A lysine stands at the middle of a helical site on 50S ribosomal protein L18e from the DPANN group of archaea, with a leucine, a valine and more lysines around it. Lysine offers a partner both a positively charged tip and a greasy stem.

The target sequence is: MKLRNFTDNSKKELILALKKQHVKDKKQLWLDLAKRLNKASRNMPAVNLKKIEQNTKENDIVIVAGKILSDGELSKKITLCSFNASESALDKIKEANCKYIGFDELMKLKKLNNVKIMA

The starting design, a 70-residue minibinder, is: NRHRLEERLEDLQLDLQAQMLLLAEYVEEGYYLTSRRDKRENQQNIDDTIREIRNTIRQIRRTKRQIAQQ

Co-folded model of the target and the binder:
């Protein structure tokens, strides 16, 4: 079966990269993220900064298998990773001195302490 | 039911595609290796990945038969 869609192509590539990483290092985190991303796009989470702030601690790594939205403020220094983020959310993340990283950088981290998947 | 089996089949096909991509990487990396230890380790990775591919193909065939029985 061939999968064809403009937005499906980049999401499919990420799903394959996560599944590949899981085969390499056996970490369940990558398989969980791949499964969450493989849901239909209508079911992908959209998470505001407000919810992230309420549910995190200093130095947490927060992963959203979906989109980060800009409502709310960040007061803690955290690392965020998501499939997508609004431009205003990215601005607020930068202004709060938080790190925003892609999944390729996430998969390269040697230590994955305090990881939270938020929906 | 049939819908759950079809979702499992799709997931297995993605697993297979990811395994094939990894196999291709190990084969390409092996071309550039020079030490005996690195070559042996790379060959073990290749062999392990081939074993995973065979297992995934068996699961795909089983799932297809289960769908046909619905």
């Amino acid at each position: 079966m061939k999968l064809r869609n403009f937005t499906d192509n980049s999401k499919k590539e990420l799903i394959l990269a996560l599944k590949k990483q899981h085969v390499k290092d056996k970490k369940q985190l990558w398989l969980d993220l791949a499964k969450r991303l493989n849901k239909a796009s209508r079911n992908m989470p959209a998470v505001n900064l407000k919810k992230i702030e309420q549910n995190t601690k200093e130095n947490d790594i927060v992963i959203v298998a979906g989109k980060i939205l800009s409502d709310g403020e960040l007061s803690k220094k955290i690392t965020l990773c998501s499939f997508n983020a609004s431009e205003s959310a990215l601005d607020k993340i930068k202004e709060a001195n938080c790190k925003y990283i892609g999944f390729d950088e996430l998969m390269k981290l040697k230590k994955l302490n305090n990881v939270k998947i938020m929906a | 039911n049939r819908h759950r089996l079809e979702e499992r089949l799709e997931d297995l096909q993605l697993d297979l595609q990811a395994q094939m991509l990894l196999l291709a990487e190990y084969v390409e990396e092996g071309y550039y290796l020079t030490s005996r230890r690195d070559k042996r380790e790379n060959q073990q990775n290749i062999d392990d990945t081939i074993r995973e591919i065979r297992n995934t193909i068996r699961q795909i065939r089983r799932t297809k038969r289960q769908i046909a029985q619905q």

Every structure and verdict here comes from prediction, and no affinity has been measured.

That central lysine is the target's K19. The binder meets the site with its first helix: D11 and D15 form salt bridges to K19, and E25 forms one to K20. Between them, binder L14 lies against L16 and K19, Q17 against L16, A18 against K19 and K20, and L22 against K20, V23 and K24.

Each candidate is built on the template, the best design so far, and compared with it. Mutations always refer to the binder.

## Candidate 1

D11E+L14F is predicted to be very harmful. In the template, D11 pairs with target K19 while L14 rests on L16 and K19; the candidate cannot be placed reliably. Glutamate keeps the charge and phenylalanine stays hydrophobic, but both are larger, so fit may be the problem.

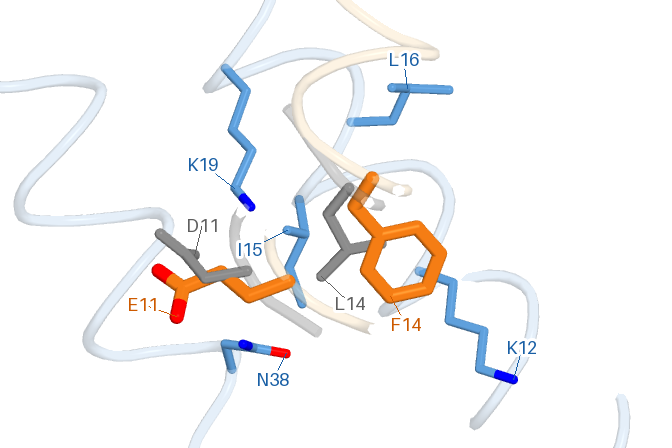
L14F and D11E near target K12, L16 and K19, with old side chains gray, new ones orange and target residues blue. Dashes in these pictures mark polar contacts in a single prediction; the discussion ignores those that don't recur across predictions.

## Candidate 2

Q19L+R36S is superior by the score and becomes the template. Binder Q19 only grazes target V23, whereas leucine settles against it, although A18 loses touch with K20. Position 36, on the second helix, stays off the interface. The hydrophobic pairing with valine is the likelier source of the gain, though it is not tested alone.

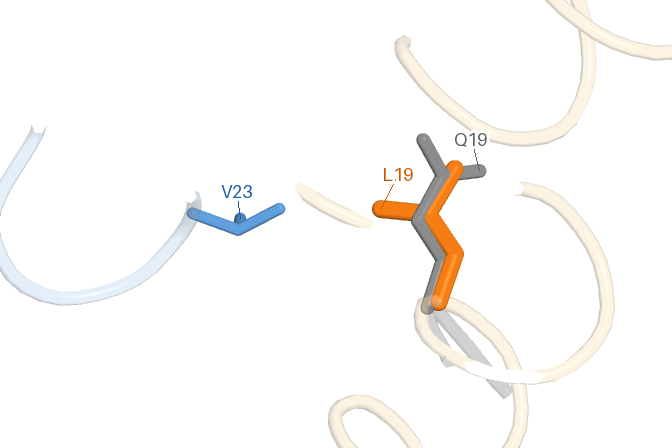
Q19L beside target V23.

## Candidate 3

Q17M+E25D is predicted to be harmless, with no real gain, so the template stays. Q17, which now hydrogen-bonds to target K12, gives way to a methionine lying on L16. E25 bridges K20 and K24 in this template, while the shorter aspartate holds only K20. Either both changes matter little or they offset each other.

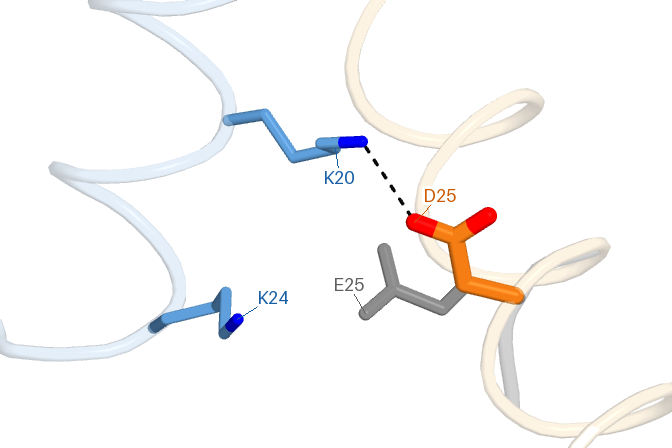
E25D with target K20 and K24.

## Candidate 4

With E25Q+Y26W, computed binding goes down sharply. E25 pairs with target K20 and K24, and Y26 brushes K24, but no dependable binding arrangement emerges after mutation. Glutamine has glutamate's shape without its charge, which suggests that the charge matters, though the bulkier tryptophan may contribute.

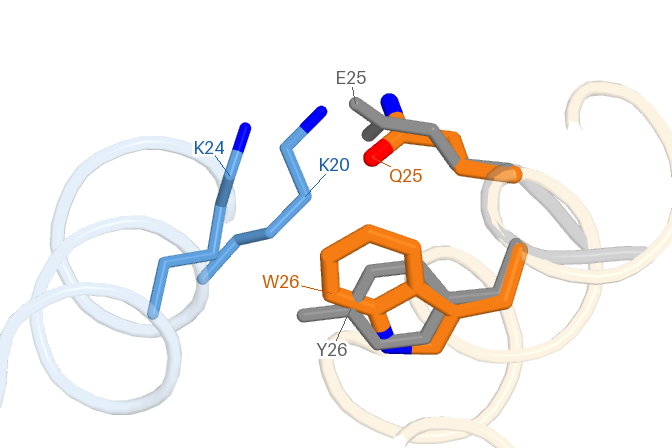
E25Q and Y26W laid onto the template's pose, near target K20 and K24.

## Candidate 5

L14Y+L22E is far less likely to bind, by the model. Binder L14 covers target K12, L16 and K19, and L22 covers K20, V23 and K24; without them, the placement is uncertain. An acid might seem suited to so many lysines, but position 22 also faces valine, and a large ring may crowd position 14.

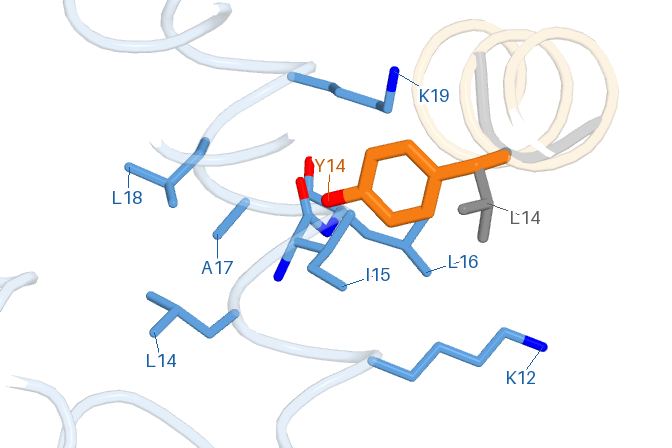
L14Y laid onto the template's pose, among target residues including K12, L16 and K19.

## Candidate 6

L14F+D15S is markedly inferior by the score. The model again finds no convincing way to dock the binder. D15 normally lies along target K19 and pairs with its charge, a role that small, neutral serine cannot fill. A ring also replaces L14 beside L16, so the causes cannot be separated.

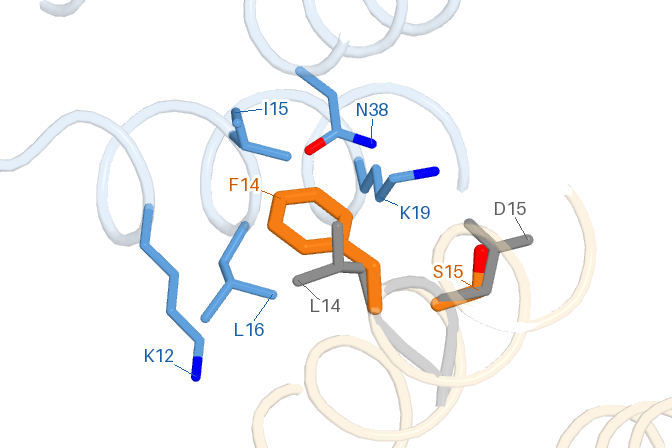
L14F and D15S laid onto the template's pose, near target K12, L16 and K19.

## Candidate 7

Computed binding falls steeply with D11S+Q17V. The binder adopts a different pose: position 11 trades its salt bridge with target K19 for a hydrogen bond to K20, and position 17 leaves K12 for V23. The original polar contacts may help hold the helix in register.

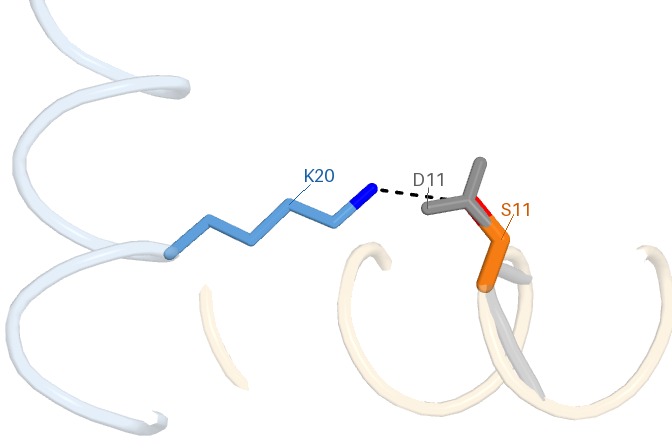
D11S near target K20, with the old binder laid onto the new pose.

## Candidate 8

E10Q+D11Q is predicted to do considerable harm. E10 only skims target N38 and D11 bridges to K19, while the candidate has no trustworthy position. Both mutations remove negative charge facing a positive site, and the stronger contact at D11 makes it the main suspect.

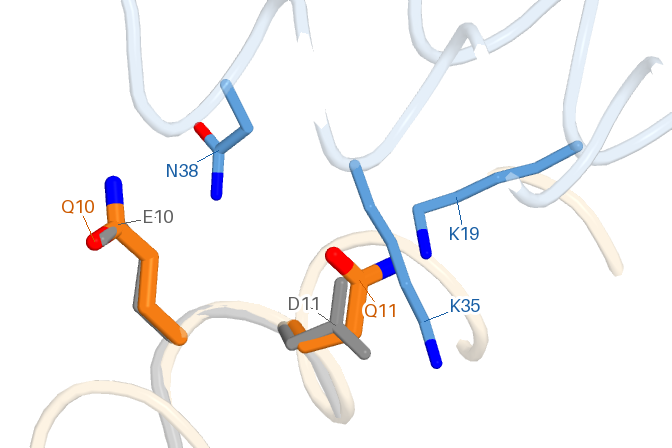
D11Q and E10Q laid onto the template's pose, near target K19, K35 and N38.

## Candidate 9

By the model, A18R+L22V is much less likely to bind. Binder A18 sits close against target K19, and L22 reaches K20, V23 and K24, but the mutant complex is too uncertain to read. Arginine plausibly brings bulk and repulsion into a tight spot, while valine has less reach than leucine.

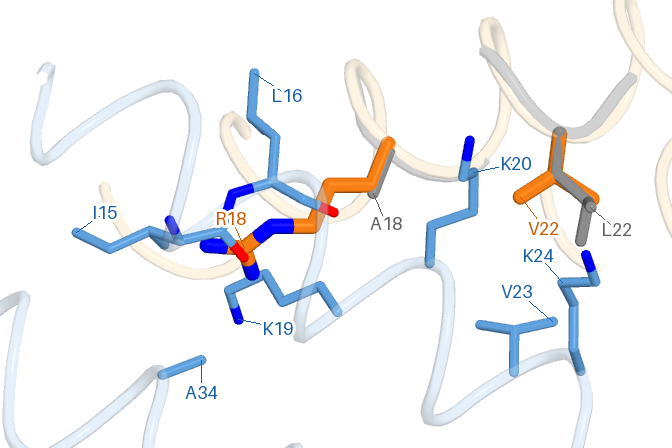
A18R and L22V laid onto the template's pose, near target residues including K19, K20 and V23.

## Candidate 10

E10R+E25Y is far inferior by the score. No reliable complex is predicted once E10, at the edge near target N38, and E25, the partner of K20 and K24, are replaced. Reversing one negative charge and removing another probably suits a lysine-rich surface poorly.

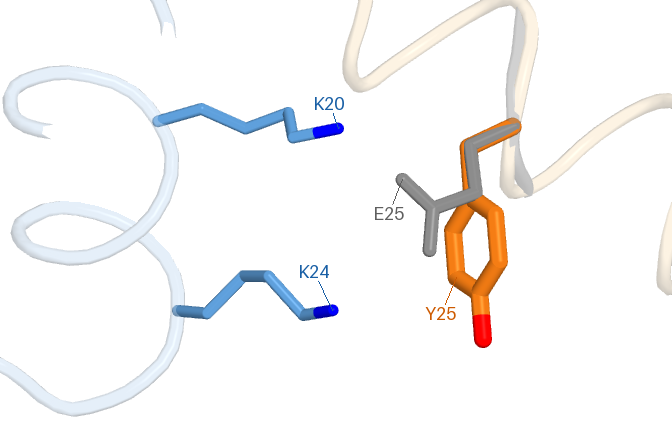
E25Y laid onto the template's pose, near target K20 and K24.

## Candidate 11

L19W+E25I sends computed binding far down. In a different pose, tryptophan spreads over target K19, V23 and L31, where leucine met just V23. Isoleucine at 25 makes no lasting contact in place of the bridges to K20 and K24. Broader contact at one position does not ensure a better interface.

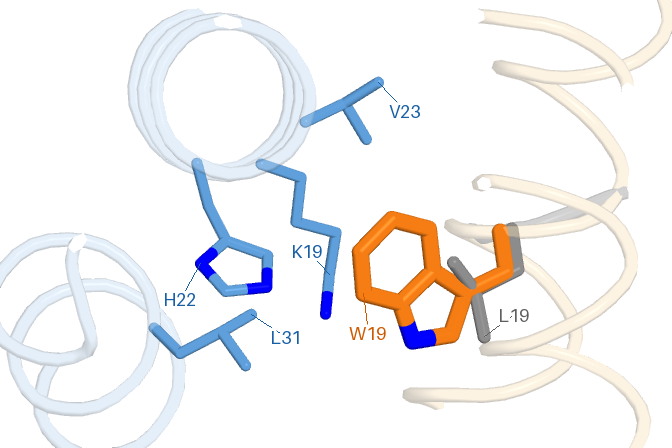
L19W near target K19, V23 and L31, with the old binder laid onto the new pose.

## Candidate 12

Y32R+R65A is predicted to be helpful and becomes the template, keeping Q19L+R36S. Position 32 lies on the first helix and 65 on the second, and neither engages the target consistently before or after. The contacts do not explain this gain.

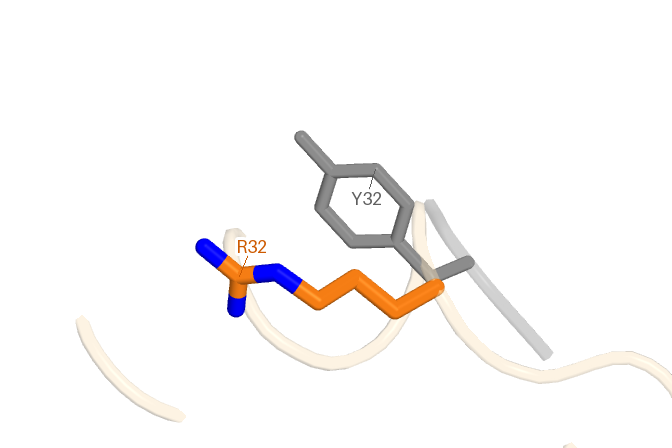
Y32R, with no target residue close enough to be drawn.

## Candidate 13

Q17L+L21V is substantially less likely to bind, by the model. In this template Q17 both hydrogen-bonds to target K12 and touches L16; leucine keeps only the latter contact. Position 21 moves from L16 to K20, and E25 loses its bridge to K24. Since methionine at 17 was tolerated without the hydrogen bond, the shortening of L21 may matter more.

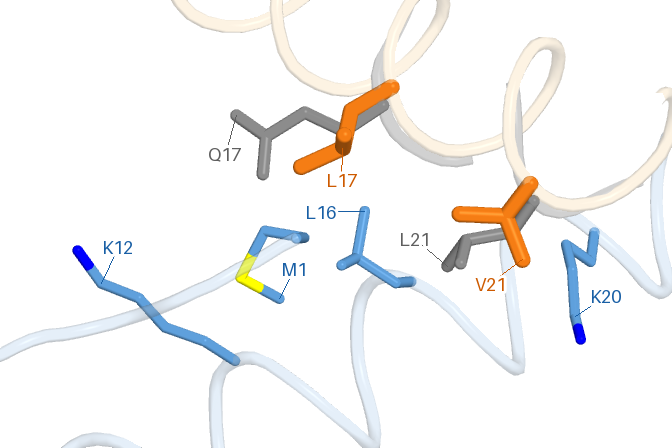
Q17L and L21V near target K12, L16 and K20.

## Candidate 14

L14I+A24K is predicted to be strongly harmful. Isoleucine retains target L16 and K19 but loses K12, and binder position 24 stays out of contact. A18 regains K20, while Q17's hydrogen bond to K12 and E25's bridge to K24 disappear. Isoleucine's branching near the backbone may unsettle the fit, or the added positive charge may be unwelcome.

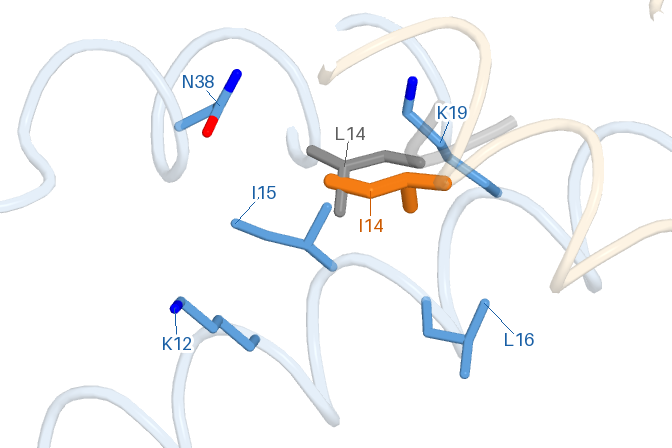
L14I near target K12, L16 and K19.

## Candidate 15

Under L14I+L22Q, computed binding drops a long way. The pose shifts, carrying position 14 from target K12, L16 and K19 over to K20 and K24. Position 22 leaves K20, V23 and K24 and only grazes L16 and K19. Again A18 gains K20 as Q17 loses K12 and E25 loses K24. The leucines appear to help set the helix's alignment.

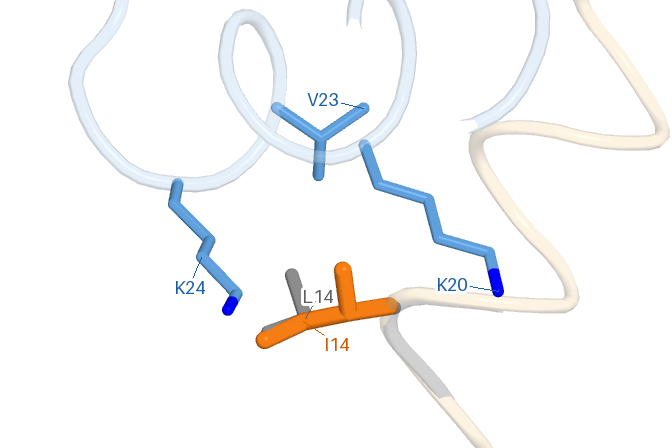
L14I near target K20, V23 and K24, with the old binder laid onto the new pose.

## Candidate 16

D15T+Y26W is inferior by the score, and by a wide margin. Threonine offers target K19 a hydrogen bond in place of aspartate's salt bridge and close packing. Tryptophan leans more fully on K24 than tyrosine did, and binder E52 gains a bridge to K26. However, Q17 loses K12, L21 loses L16 and E25 loses K24, so the new edge contacts seem a poor exchange.

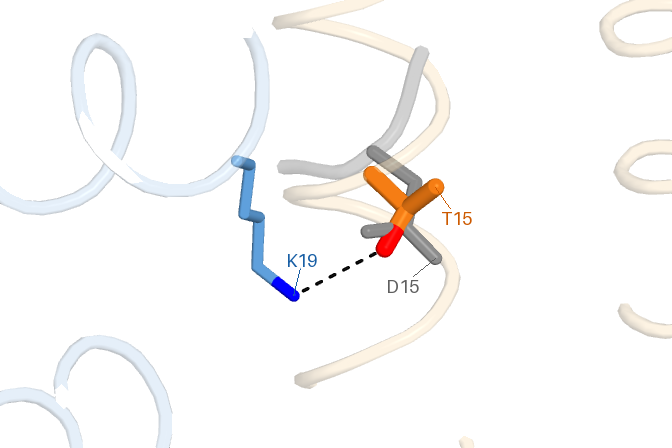
D15T beside target K19.

## Candidate 17

The model rates Q17S+E25I as far less likely to bind. It cannot settle on a placement without Q17 against target K12 and L16 and E25 paired with K20 and K24. Serine is probably too short to take over glutamine's role, and isoleucine cannot form salt bridges.

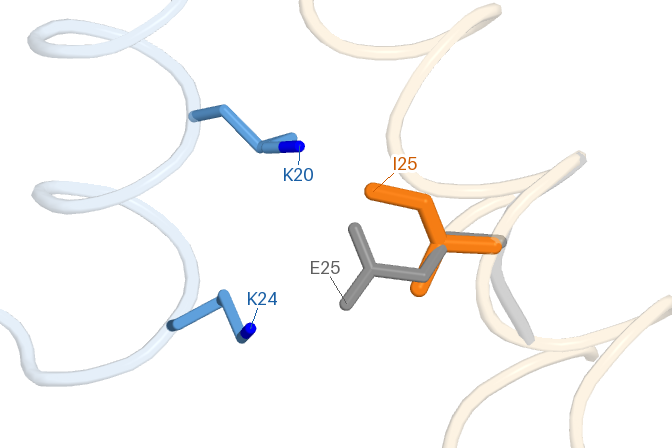
E25I laid onto the template's pose, near target K20 and K24.

## What the target wants

The best design is candidate 12, carrying Q19L+R36S+Y32R+R65A. It is far superior to the start by the score, and its interface is predicted with confidence.

Its sequence is: NRHRLEERLEDLQLDLQALMLLLAEYVEEGYRLTSSRDKRENQQNIDDTIREIRNTIRQIRRTKAQIAQQ

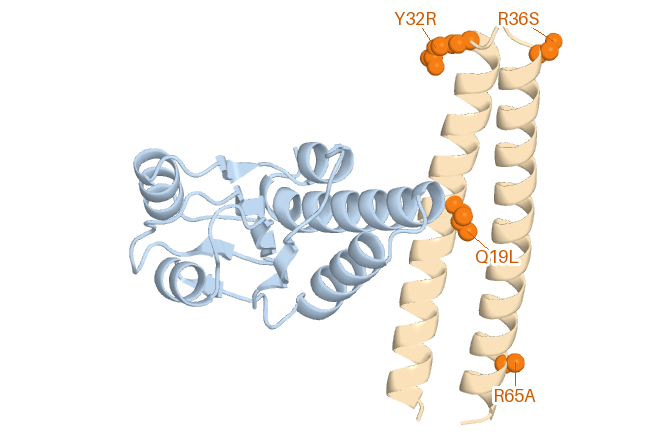
The final complex, with the target pale blue, the binder pale orange and side chains that differ from the start as orange spheres.

The predictions favor a helix with acids at both ends of a compact hydrophobic patch. Because mutations always come in pairs, each preference below is an inference.

Binder D11 and D15 pair with target K19, and aspartate is favored at both; even glutamate at 11 appears in a much poorer candidate. Position 25 wants an acid for K20, with glutamate also reaching K24 and aspartate tolerated alongside Q17M.

In the hydrophobic patch, the predictions favor leucine at 14 against K12, L16 and K19, at 21 against L16, at 22 against K20, V23 and K24, and at 19 against V23. Position 18 appears to need something small beside K19, while 17 accepts glutamine or methionine, both long and flexible.

The changes to avoid, by the model, are neutralizing the acids, adding positive charge facing the lysines, and replacing the interface leucines with aromatic, polar or β-branched side chains.